# Nanobody variants against NifB

The target is the nitrogenase iron sulfur center biosynthesis protein NifB from Cyanophyceae.

Target sequence: MTVTQSTSPSPKTLPEPTARVAVASQERGLVDTHFGHASQFHIYDVTRSHAEFIEVRDVAPYCHGPEDSPGDLSAILTTLQDCQAIMISRIGVEPEDRLREAGIEPVQVYDTIETALFHFYDRYRQPLT

Starting nanobody, numbered sequentially along the chain: ELQLVESGGGLVQAGGSLTVSCAASGFLLRFSDTGWSRQAPGKERELVAAIYFGGATYYADTVKGRFTISRDNAKNTLYLQMNSLKPEDTAMYYCAKKTMLGGVAYVYWGQGTQVTVSG

Structures and outcomes alike come from computation, with nothing measured in an assay.

## 1. F31T

Flagging F31T: predicted binding is probably looser than the parent's. In CDR1, Phe31 rests against target Gln81 and Asp82 and makes a backbone hydrogen bond to target Gln84. The threonine variant cannot be placed reliably, suggesting that the ring helps seat this particular parent. The starting design stays.

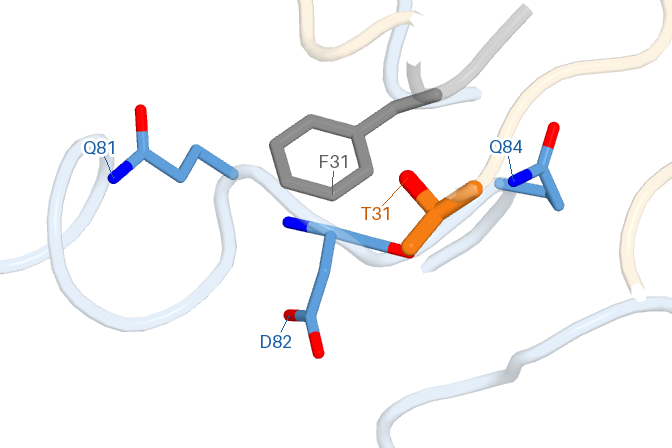
F31T beside target Gln81, Asp82 and Gln84, with the old side chain gray, the new one orange and target residues blue. Each close-up shows one of several predicted models, with close polar atoms joined by dashes; the text follows the consensus of the predictions, so the two can differ.

## 2. L28I, L101S

The outcome of L28I with L101S is a predicted gain in binding. CDR1 Leu28 only grazes target Gln81, whereas isoleucine packs against it. In CDR3, position 101 stays at the fringe of target Arg100 and Glu105. Isoleucine's branching may fit better, and serine may remove underused hydrophobic surface, but neither effect is isolated. Both replacements carry forward.

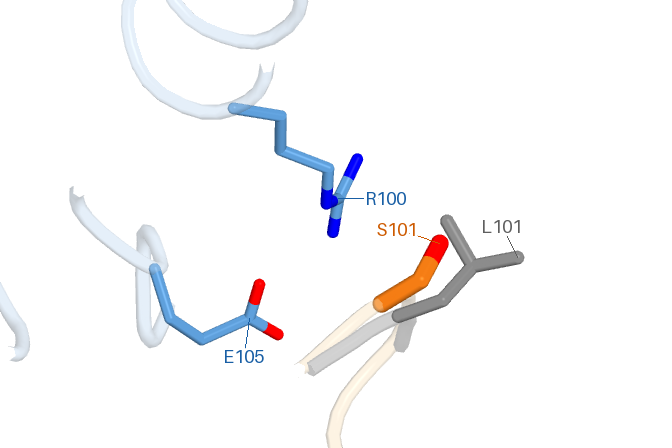
L101S beside target Arg100 and Glu105.

## 3. M100F

Entry for M100F: relative to the parent, modelled binding is essentially unchanged. CDR3 Met100 lies against target Glu105, Phe120 and Tyr124. Phenylalanine keeps these and adds target Arg123. Elsewhere, binder Phe53 reaches target Thr18, while binder Gly103 loses a backbone hydrogen bond to target Arg123, so gains and losses may cancel. Met100 stays.

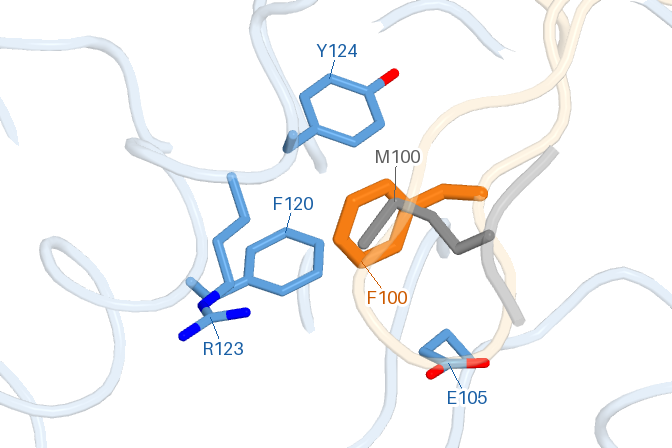
M100F among target Glu105, Phe120, Arg123 and Tyr124.

## 4. D33G, Y52T, F53L

Comment on D33G, Y52T and F53L: the set seems to hurt predicted binding badly. Binder Asp33 hydrogen-bonds to target Tyr124. In CDR2, Tyr52 covers target Pro15 and Pro17, and Phe53 meets target Arg20. The variant has no dependable pose. Glycine cannot make the side-chain bond, and flat rings suit proline and arginine surfaces, so any of these losses could matter. The parent is kept.

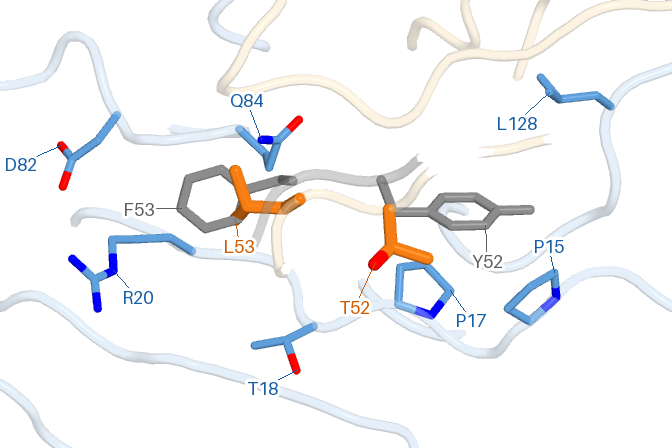
F53L and Y52T with target residues including Pro15, Pro17, Thr18 and Arg20.

## 5. F31T

F31T appears to improve predicted binding on the current parent. Binder Thr31 gives up target Gln81, keeps the packing on Asp82 and the backbone bond to Gln84, and adds a hydrogen bond to the Asp82 backbone. The pose shifts: binder Leu2 meets target Gly103, binder Ile28 reaches target Asp82, and binder Tyr52 leaves target Pro17. Binder Arg30 also ends up near the like-charged target Arg20.

This replacement loses in variant 1, where the parent lacks only L28I and L101S. Nearby Ile28 may hold target Gln81 well enough to make the ring dispensable, letting a hydroxyl pay off. F31T carries forward.

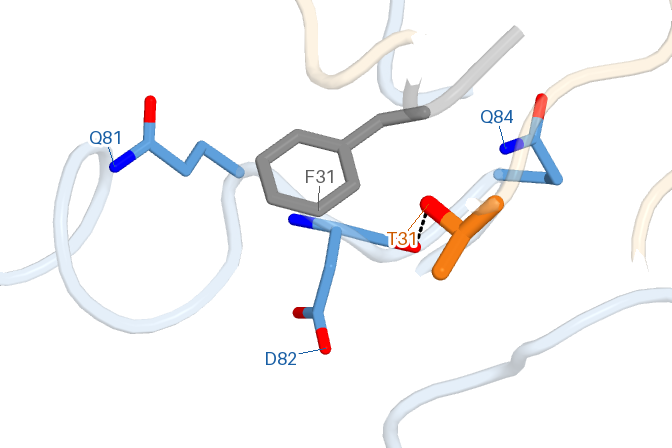
F31T with target Gln81, Asp82 and Gln84.

## 6. T34M, F53V, S101V

Flagging T34M, F53V and S101V: modelled binding is probably far looser than the parent's. Binder Phe53 spans target Thr18, Arg20 and Asp45, while binder Thr34 and Ser101 merely brush target Leu128 and Glu105, respectively. No trustworthy placement emerges for the variant. Shrinking the well-packed ring is a plausible cause, though the other replacements may contribute. None is kept.

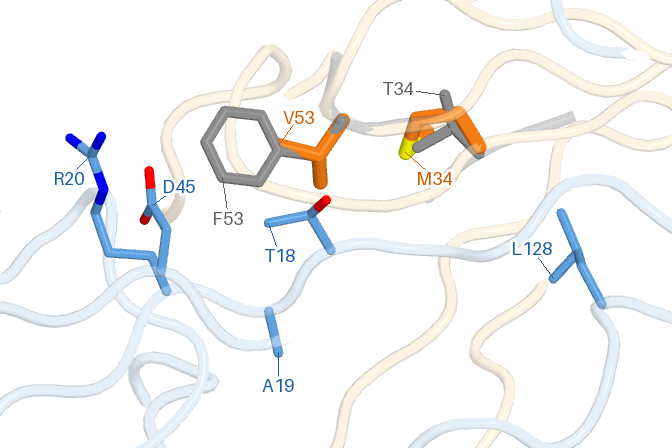
F53V and T34M, overlaid on the parent's pose, with target Thr18, Arg20, Asp45 and Leu128.

## 7. I28V, G103E

The outcome of I28V with G103E is a large loss of predicted binding. Binder residue 28 moves from target Gln81 and Asp82 to Ala102 and Gly103. The binder's own Gly103 has a backbone hydrogen bond to target Glu105; as glutamate it bonds to target Arg123 instead and touches Val109. In the shifted pose, binder Thr31 trades its bond to the target Asp82 backbone for one to target Gly103. The new contacts apparently fail to compensate, and the CDR3 loop may need glycine's flexibility. The parent stands.

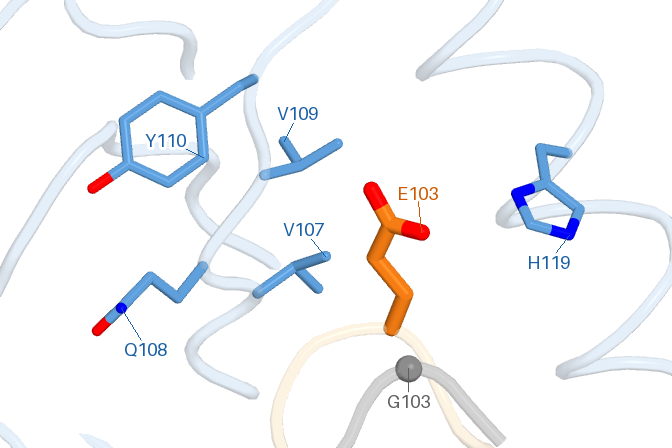
G103E, with the parent overlaid on the new pose, near target Val107, Gln108, Val109, Tyr110 and His119.

## 8. T99Q

Entry for T99Q: computed binding persists at about the parent's level. CDR3 Thr99 hardly reaches target Gly103, and the longer glutamine settles against it. A glycine offers little surface to bury, which may be why the contact adds so little. The parent keeps Thr99.

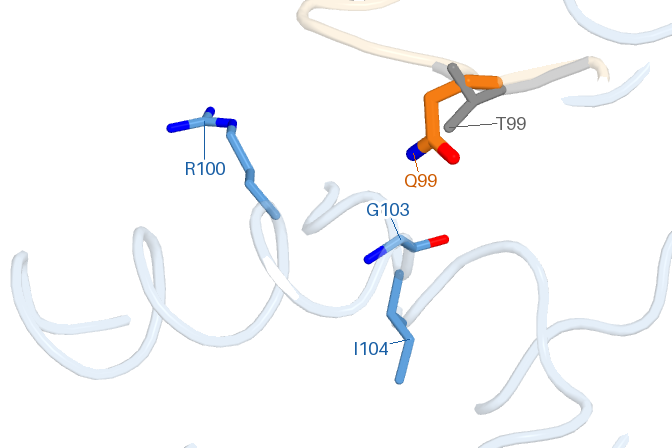
T99Q beside target Arg100, Gly103 and Ile104.

## 9. T31S, G102Y

Comment on T31S and G102Y: the pair seems to hurt predicted binding severely. Binder Ser31 still touches target Asp82 and bonds to Gln84, but loses the hydrogen bond to the Asp82 backbone. Binder Tyr102 keeps the backbone bond to target Glu105 and adds packing on target Arg100. CDR2 gains contact with target Pro15 and Pro17, while binder Leu2 and Ile28 release target Gly103 and Asp82, respectively. Threonine's methyl may orient its hydroxyl, although a cost from tyrosine cannot be excluded. Both are dropped.

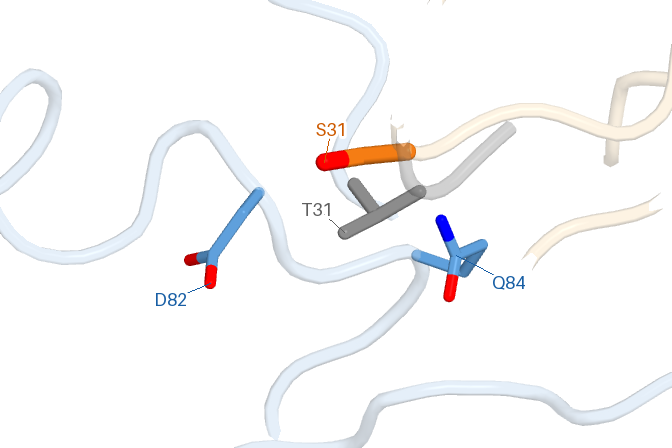
T31S beside target Asp82 and Gln84.

## 10. G26E, G55S, Y59F

G26E, G55S and Y59F together appear to impair modelled binding greatly. Binder Gly26 skims target Ala102, and binder Gly55 and Tyr59 have no consistent target contact. The variant's placement is uncertain, and the contacts do not explain why. Either glycine might support a loop shape that other residues strain. The parent is unchanged.

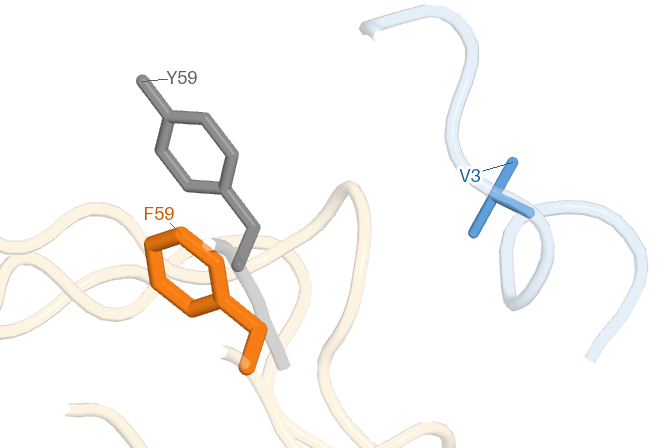
Y59F with target Val3.

## 11. A56T, M100R

Flagging A56T with M100R: binding is predicted to be much looser than the parent's. Binder Ala56 sits against target Pro15, and binder Met100 among target Glu105, Phe120, Arg123 and Tyr124. The variant finds no convincing pose. Arginine would bring positive charge into a partly aromatic site beside target Arg123, a likely penalty, though A56T is not tested separately. Neither carries forward.

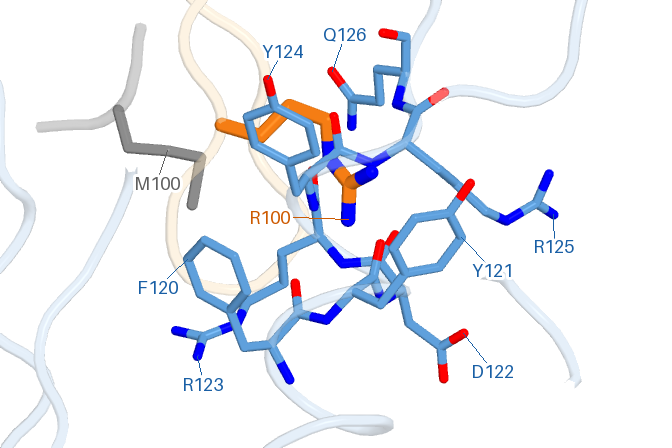
M100R, overlaid on the parent's pose, with target residues Phe120 through Gln126.

## 12. A56D, G102F, Y106K

The outcome of A56D, G102F and Y106K is a gain in computed binding. Binder Phe102 preserves the backbone bond to target Glu105 and lies against target Arg100, an arginine that could favor an aromatic partner. Binder Asp56 retains target Pro15, binder Tyr52 regains target Pro17, and binder position 106 has no stable contact before or after. The ring is the most visible addition, but credit belongs to the set, which carries forward.

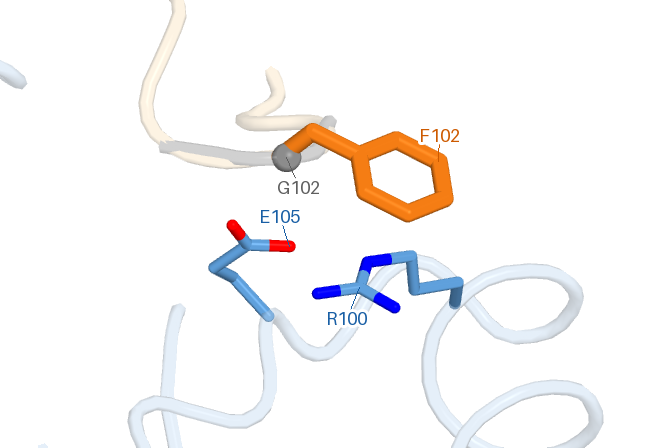
G102F beside target Arg100 and Glu105.

## 13. R30E, T99Q, V104E

Entry for R30E, T99Q and V104E: relative to the parent, predicted binding improves. Binder Glu30 makes no lasting contact but removes the like-charge pairing with target Arg20. Binder Gln99 again meets target Gly103, and binder position 104 remains without a steady partner. Binder Leu2, Tyr52 and Lys97 lose contacts with target Gly103, Pro17 and Gln84, respectively. Since T99Q alone is neutral on an earlier parent, relief of repulsion is a reasonable but unproven explanation. All three are kept.

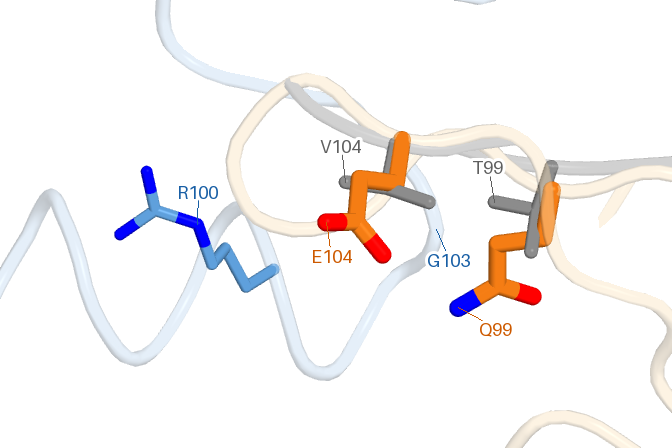
T99Q and V104E with target Arg100 and Gly103.

## 14. T34V, M100V, F102I

Comment on T34V, M100V and F102I: together they seem to weaken expected binding sharply. Binder position 34 still only grazes target Leu128. Binder Val100 exchanges target Arg123 for Gln84, and binder Ile102 leaves target Arg100 for Arg123. The pose shifts, and binder residues 102 and 103 lose their backbone bonds to target Glu105, while binder Tyr108 gains a bond to the target Arg100 backbone. Side chains branched near the backbone may distort this stretch of CDR3. The parent is retained.

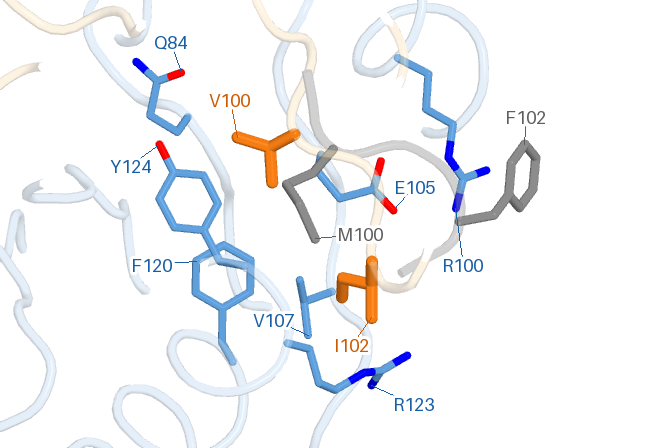
M100V and F102I with target residues including Gln84, Arg100, Glu105, Phe120, Arg123 and Tyr124.

## 15. G35H, Y52R, Y58R

G35H, Y52R and Y58R appear to impair predicted binding heavily. Binder Tyr52 rests on target Pro15, binder Gly35 just reaches target Leu128, and binder Tyr58 has no persistent contact. The variant cannot be positioned with confidence. Lost ring packing, crowding at position 35 or added positive charge could each be responsible. The replacements are discarded.

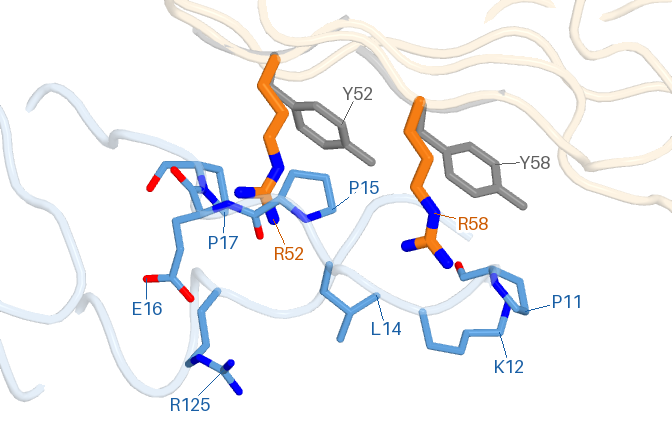
Y52R and Y58R, overlaid on the parent's pose, with target residues including Lys12, Leu14, Pro15, Pro17 and Arg125.

## The overall best design

Variant 13 is the best design, with a confidently modelled interface and predicted binding far better than the start's. It carries L28I, R30E, F31T, A56D, T99Q, L101S, G102F, V104E and Y106K.

Final sequence: ELQLVESGGGLVQAGGSLTVSCAASGFILETSDTGWSRQAPGKERELVAAIYFGGDTYYADTVKGRFTISRDNAKNTLYLQMNSLKPEDTAMYYCAKKQMSFGEAKVYWGQGTQVTVSG

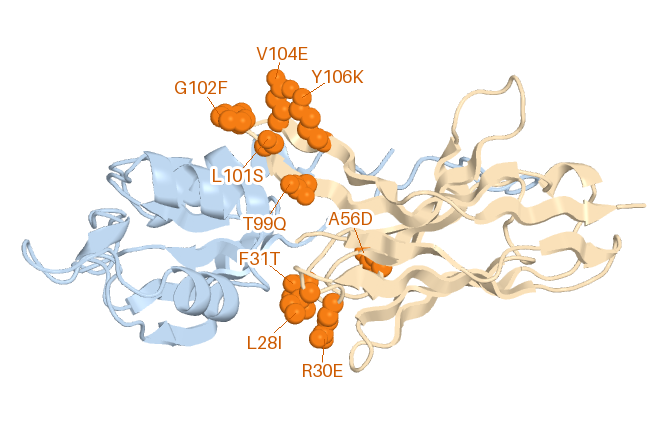
The whole final complex, with the target pale blue, the binder pale orange and side chains that differ from the start as orange spheres.

## What this target wants

In CDR1, the predictions favor Ile28 against target Gln81 and Asp82, Thr31 bonding to the target Asp82 backbone, and Asp33 bonding to target Tyr124. Threonine helps only after L28I and L101S are in place. In CDR2, they favor aromatic rings at 52 and 53, facing target Pro15 and the Thr18, Arg20 and Asp45 patch.

In CDR3, they favor methionine or phenylalanine at 100 against target Phe120 and Tyr124, phenylalanine at 102 against target Arg100, and glycine at 103, with the last two making backbone bonds to target Glu105. Binder Lys98 bonds to the backbone of target Tyr124 and Gln126, and binder Leu47 and Val107 cover target Leu128, though no variant tests these positions.

The predictions disfavor positive charge at binder positions 30, 52 and 100, smaller side chains at 28, 33, 53 and 100, serine at 31, and replacing the binder's glycines at 26, 35, 55 and 103. These cautions all come from combined replacements, so each is an inference to retest singly on the parent at hand.